# Substitutions in a nanobody against a bacterial ABM domain-containing protein

The target was a bacterial ABM domain-containing protein.

Target sequence: MIITVARVTDLDRFLEIFRTLGAEKRGEHGCRSARVYIDPDDAQRVWSIFDWDEKDYAGFLLDPEIPAIARQLALQGPPVHVDAAIELEA

Starting nanobody (VHH) sequence: QVKLQQSGGGLVQPGGSLRLSCAASESISGISLRGWYRQAPGNQRELVATITVDGSTKYADSVKGRFTISRDNAKNTVYLQMNNLEPGDTAVYYCNLRVAKDFLFQEDYWGQGTQVTVSS

Every structure and binding effect described here was computed, not measured.

## S32->V

Binder S32 (numbered sequentially along the chain, not by an antibody scheme) sat in CDR1 and only grazed target L62. The predicted verdict on S32->V was a loss against the starting design, which served as the current lead.

The variant could not be placed reliably on the target, so its contacts were unknown. Valine branches close to the backbone and may have strained the loop.

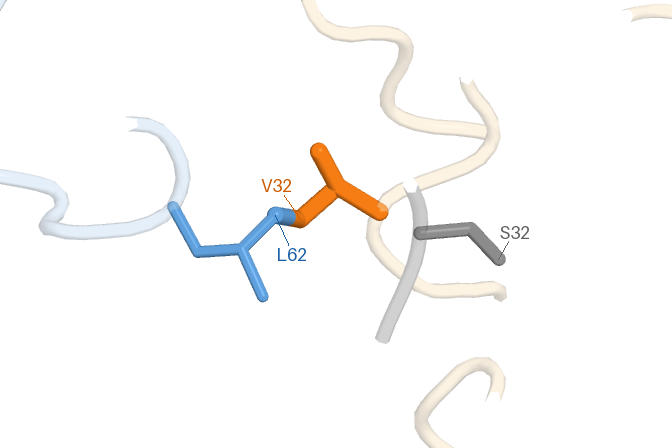
S32->V beside target L62, with the old side chain in gray, the new one in orange and the target in blue. In every panel, a dashed line is a polar contact in that particular model; some don't hold up in repeat predictions, and the text doesn't count them.

## D54->G

Binder D54, in CDR2, had no consistent contact with the target. With the current lead as the baseline, D54->G lowered predicted affinity.

No dependable complex emerged, and the original contacts did not explain the loss. Glycine may have made the loop too flexible.

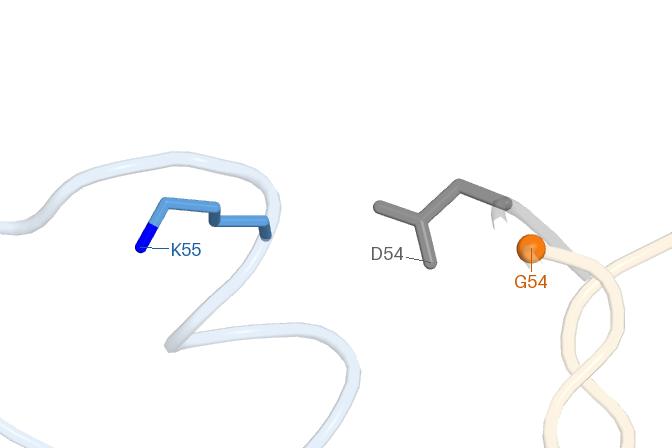
Binder substitution D54->G, shown with target K55.

## L33->F

Binder L33, in CDR1, rested against target L62. The L33->F variant was expected to bind more weakly than the current lead.

Its binding arrangement was uncertain. A rigid aromatic ring may have fitted poorly where two leucines had met.

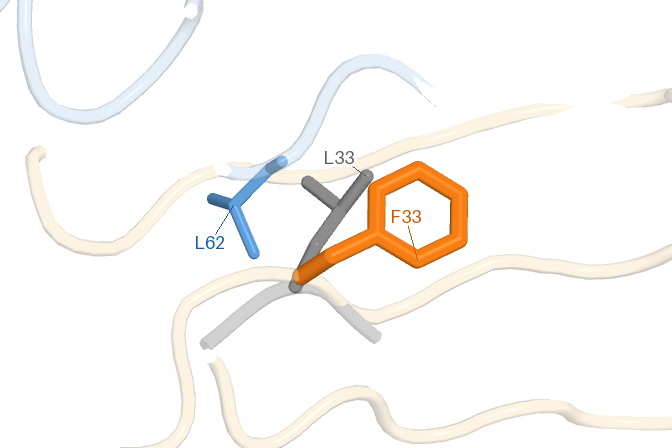
L33->F overlaid on the earlier design's pose, with target L62.

## L104->R

In CDR3, binder L104 lay against target A70, L75 and P78. The computed verdict on L104->R was a loss.

The modelling gave no trustworthy placement. All of leucine's partners were nonpolar, so that patch probably offered little to compensate for burying a charge.

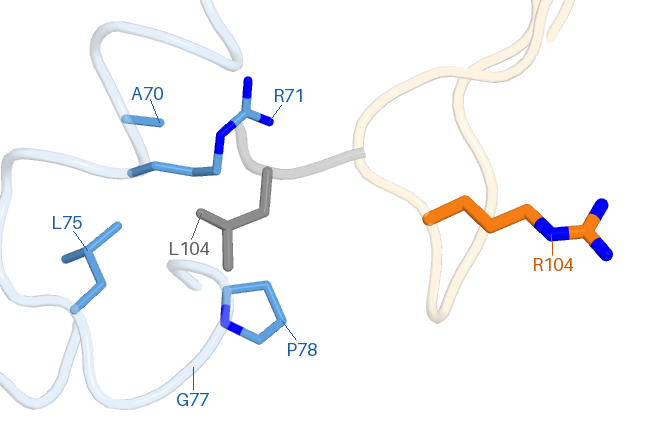
L104->R overlaid on the earlier design's pose, with target A70, R71, L75, G77 and P78.

## R98->V

Binder R98, in CDR3, hydrogen-bonded to the backbone of target L62 and packed against L62 and P64. Relative to the current lead, R98->V reduced modelled affinity.

The new contacts could not be established. Valine is much shorter than arginine and has no side-chain donor, so it presumably supplied neither the reach nor the polar interaction.

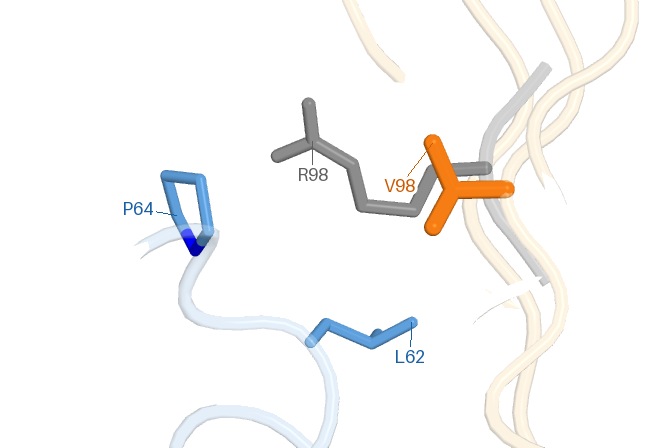
R98->V with target L62 and P64.

## L33->W

This substitution put tryptophan in place of the CDR1 leucine that touched target L62. The L33->W variant was predicted to show weaker binding than the current lead.

As with phenylalanine, no clear binding geometry appeared. The two results together suggested limited room at binder position 33.

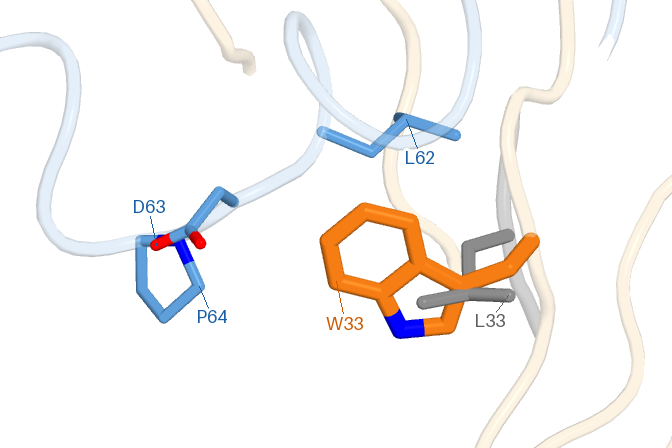
L33->W superimposed on the earlier design's pose, with target L62, D63 and P64.

## R98->W

Here tryptophan replaced the binder arginine that reached target L62 and P64. R98->W was scored as a predicted loss.

The variant's position on the target remained unresolved. Bulk alone seemed insufficient, perhaps because a stiff ring could not follow the path of arginine's flexible chain.

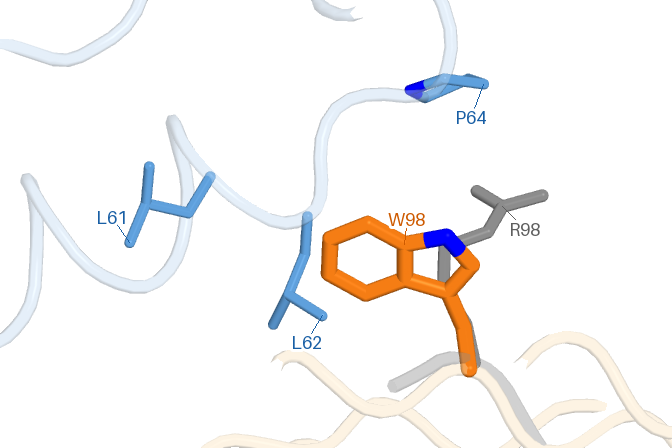
R98->W superimposed on the earlier design's pose, with target L61, L62 and P64.

## I31->D

Binder I31, in CDR1, packed against A58 and L62 on a target helix. Against the current lead, I31->D lowered computed affinity, so the starting design stayed in place.

There was no reliable complex to inspect. Aspartate likely gave up hydrophobic packing while bringing a charge, costly to strip of water, to a nonpolar surface.

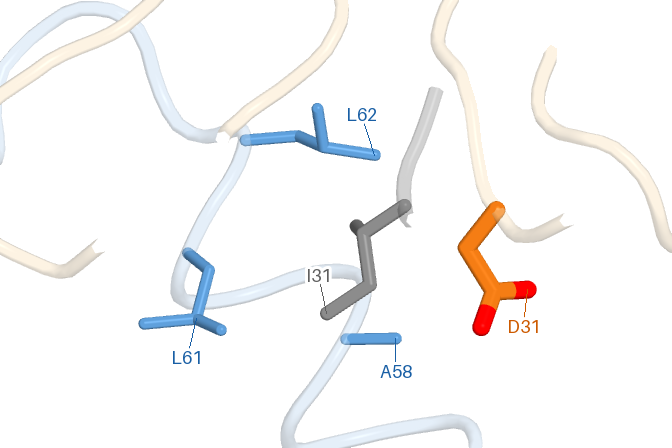
I31->D with target A58, L61 and L62.

## S56->D

Binder S56, in CDR2, made no lasting contact with the target. The S56->D variant was expected to bind more strongly than the current lead, and it became the new lead.

D56 formed a salt bridge with target K55, the likely source of the gain. The contrast with binder position 31 was instructive: this aspartate found an oppositely charged partner and displaced no established contact.

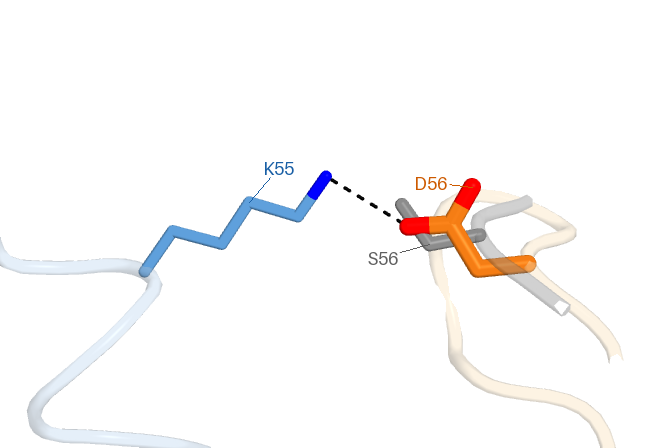
S56->D with target K55.

## F103->I

In the current lead, which now carried D56, binder F103 in CDR3 touched target Y57, L61 and P79. The predicted verdict on F103->I was a large gain, and the substitution was carried forward.

I103 kept target L61 and P79, gave up Y57, and added F60, I66 and A70. Its binder neighbor L104 also gained packing against target R71. The smaller, branched side chain probably nestled into this hydrophobic patch better than the flat ring had.

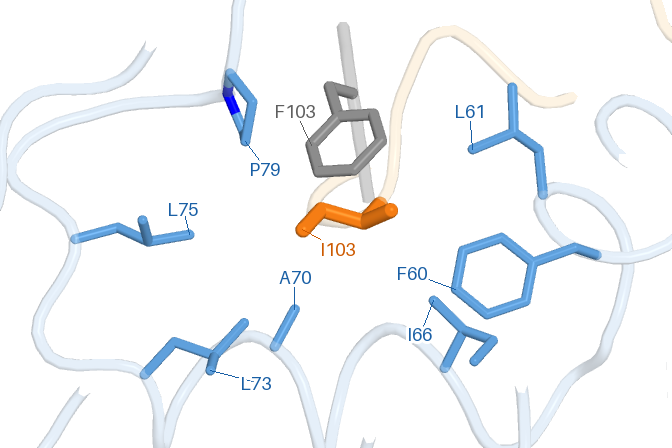
F103->I among target F60, L61, I66, A70, L73, L75 and P79.

## L33->A

Binder L33 still leaned on target L62 in the current lead, now S56->D + F103->I. From that baseline, L33->A sharply lowered predicted affinity.

No convincing bound arrangement was found. Alanine was probably too short to reach target L62. Since both aromatics had also lost ground, this position appeared to need roughly leucine's size and shape.

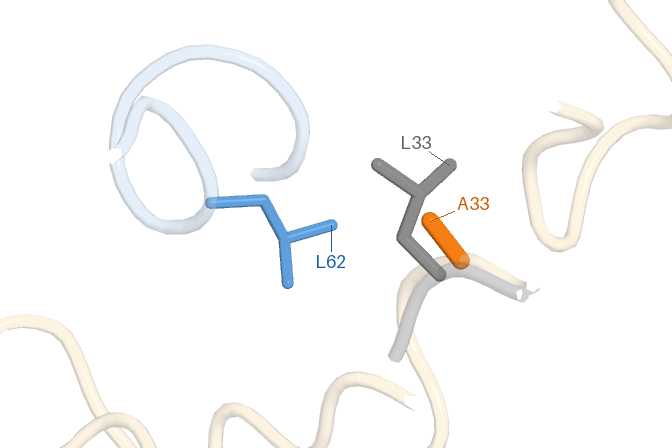
L33->A laid over the earlier design's pose, with target L62.

## R98->S

Binder R98 had retained its hydrogen bond to the target L62 backbone and its packing against L62 and P64. The R98->S variant was expected to bind far more weakly than the current lead.

S98 merely brushed target L62, and binder L104 lost contact with target L75 and G77. Serine was polar but apparently too short. The changes farther along CDR3 suggested that arginine also helped to position the loop.

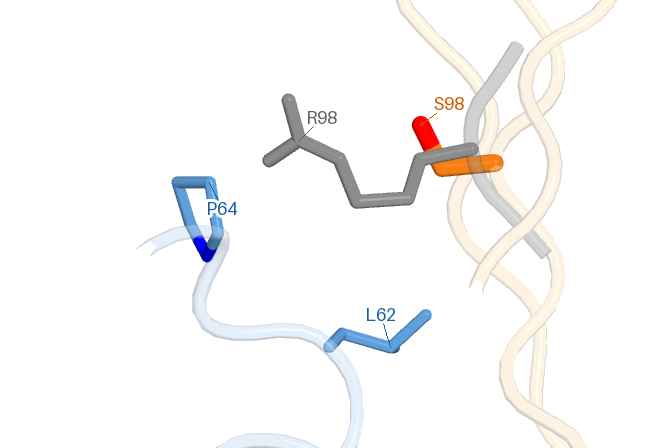
R98->S with target L62 and P64.

## R98->Y

Tyrosine, a larger polar residue, replaced the same arginine lying across target L62 and P64. The computed verdict on R98->Y was a large loss.

Y98 packed against target L62, but without the hydrogen bond or the P64 contact. Binder I31 gained target L61, whereas binder A100 lost target L62 and binder Q106 lost its hydrogen bonds to the target backbone at L61 and D63. The ring may have shifted CDR3. All the replacements tried here pointed to a need for arginine's combination of length, flexibility and polarity.

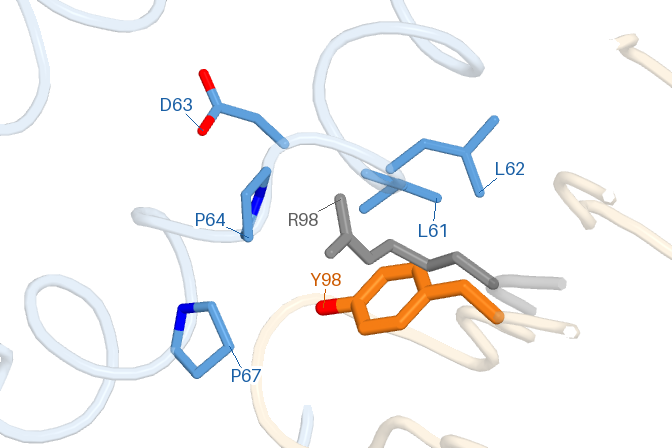
R98->Y with target L61, L62, D63, P64 and P67.

## L104->Y

Binder L104 now contacted target A70, R71, L75, G77 and P78. With the current lead as the reference, L104->Y reduced modelled affinity.

Y104 touched the same residues, but binder I103 lost its contact with target F60. The larger ring may have nudged its neighbor out of place. Like arginine, tyrosine was bigger and more polar than leucine, and this patch seemed to suit neither.

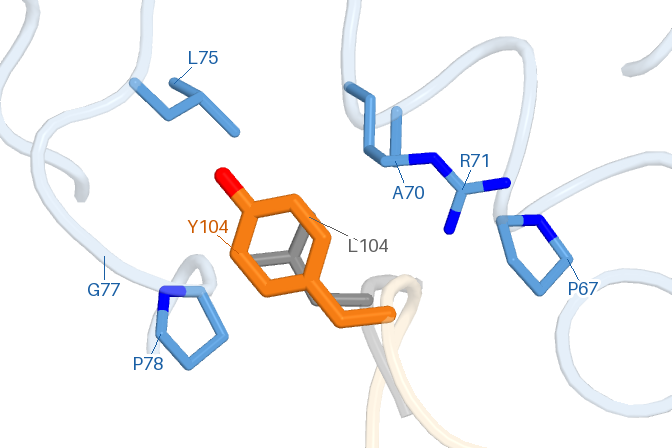
L104->Y with target P67, A70, R71, L75, G77 and P78.

## A100->F

Binder A100, in CDR3, sat against target L61 and L62. The A100->F variant was predicted to show much weaker binding than the current lead.

It could not be positioned with any certainty. Alanine's methyl group probably already filled the available space, so a ring would have held the surfaces apart despite being hydrophobic.

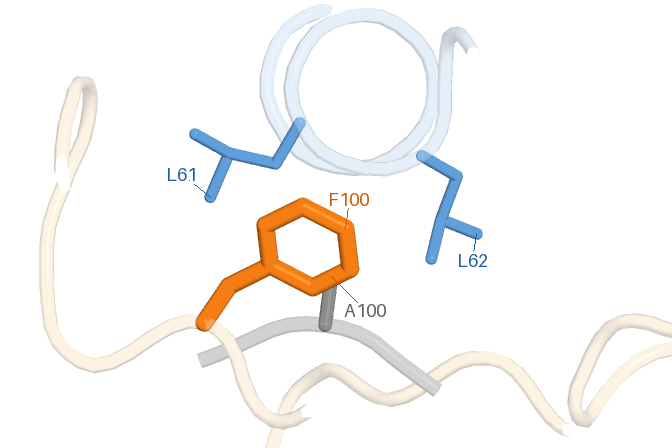
A100->F with target L61 and L62.

## I103->M

Binder I103 was in contact with target F60, L61, I66, A70 and P79. The predicted verdict on I103->M was roughly neutral, and the current lead was kept.

M103 held all of those contacts except L61. Binder R98 lost its hydrogen bond to target L62, and binder L104 lost target L75. Flexible, nonpolar methionine plausibly filled much the same space, although the contacts did not explain why these losses cost so little. The result also cautioned against attributing R98's importance to its hydrogen bond alone.

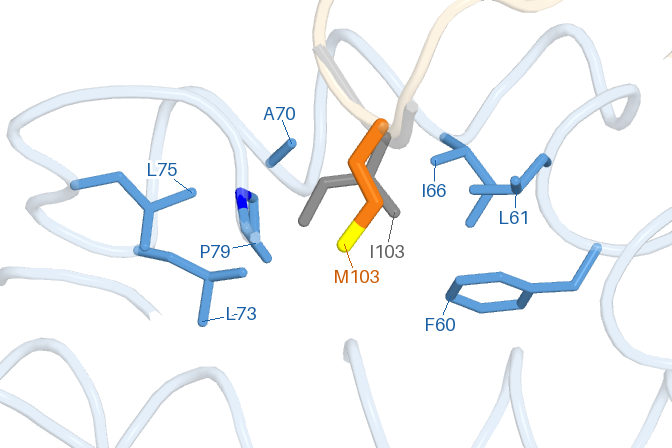
I103->M among target F60, L61, I66, A70, L73, L75 and P79.

## The final design: S56->D + F103->I

The best design overall carried S56->D + F103->I. It was predicted to bind far better than the starting nanobody, and its interface was modelled with confidence.

Final sequence: QVKLQQSGGGLVQPGGSLRLSCAASESISGISLRGWYRQAPGNQRELVATITVDGDTKYADSVKGRFTISRDNAKNTVYLQMNNLEPGDTAVYYCNLRVAKDILFQEDYWGQGTQVTVSS

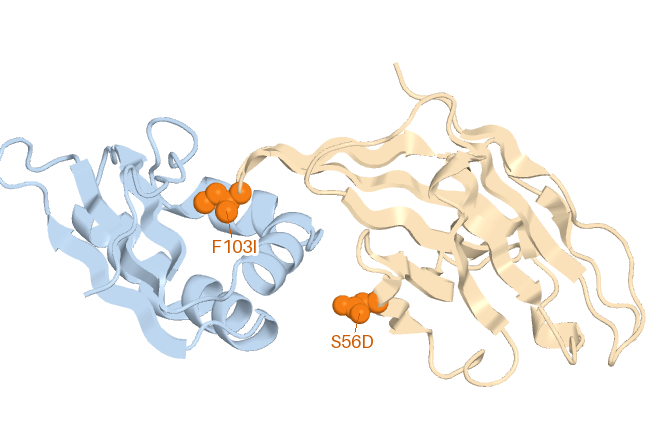
The whole final complex, with the target in pale blue, the binder in pale orange and the side chains changed from the start as orange spheres.

## What this target wanted from a binder

The predictions favored a closely fitted hydrophobic surface around target L61 and L62, supplied by binder I31, L33 and A100. That meant a nonpolar side chain at 31, a leucine-sized one at 33 and a small one at 100. They also favored aliphatic residues farther along CDR3: isoleucine, or about equally methionine, at 103 against target F60, I66, A70 and P79, and leucine at 104 against target A70, R71, L75, G77 and P78.

Among polar residues, the predictions favored arginine at binder position 98, reaching target L62 and P64, and aspartates at 54 and 56. In the final model, binder D54 packed against target K55 while D56 formed the salt bridge. Binder Q106 hydrogen-bonded to the target backbone and binder D102 touched target P78, though neither was varied.

The predictions argued against aromatic rings at binder positions 33, 98, 100, 103 and 104, charges on the nonpolar contacts at 31 and 104, shortened side chains at 33, 54 and 98, and valine at 32. Throughout, matching the local shape and charge counted for more than adding bulk.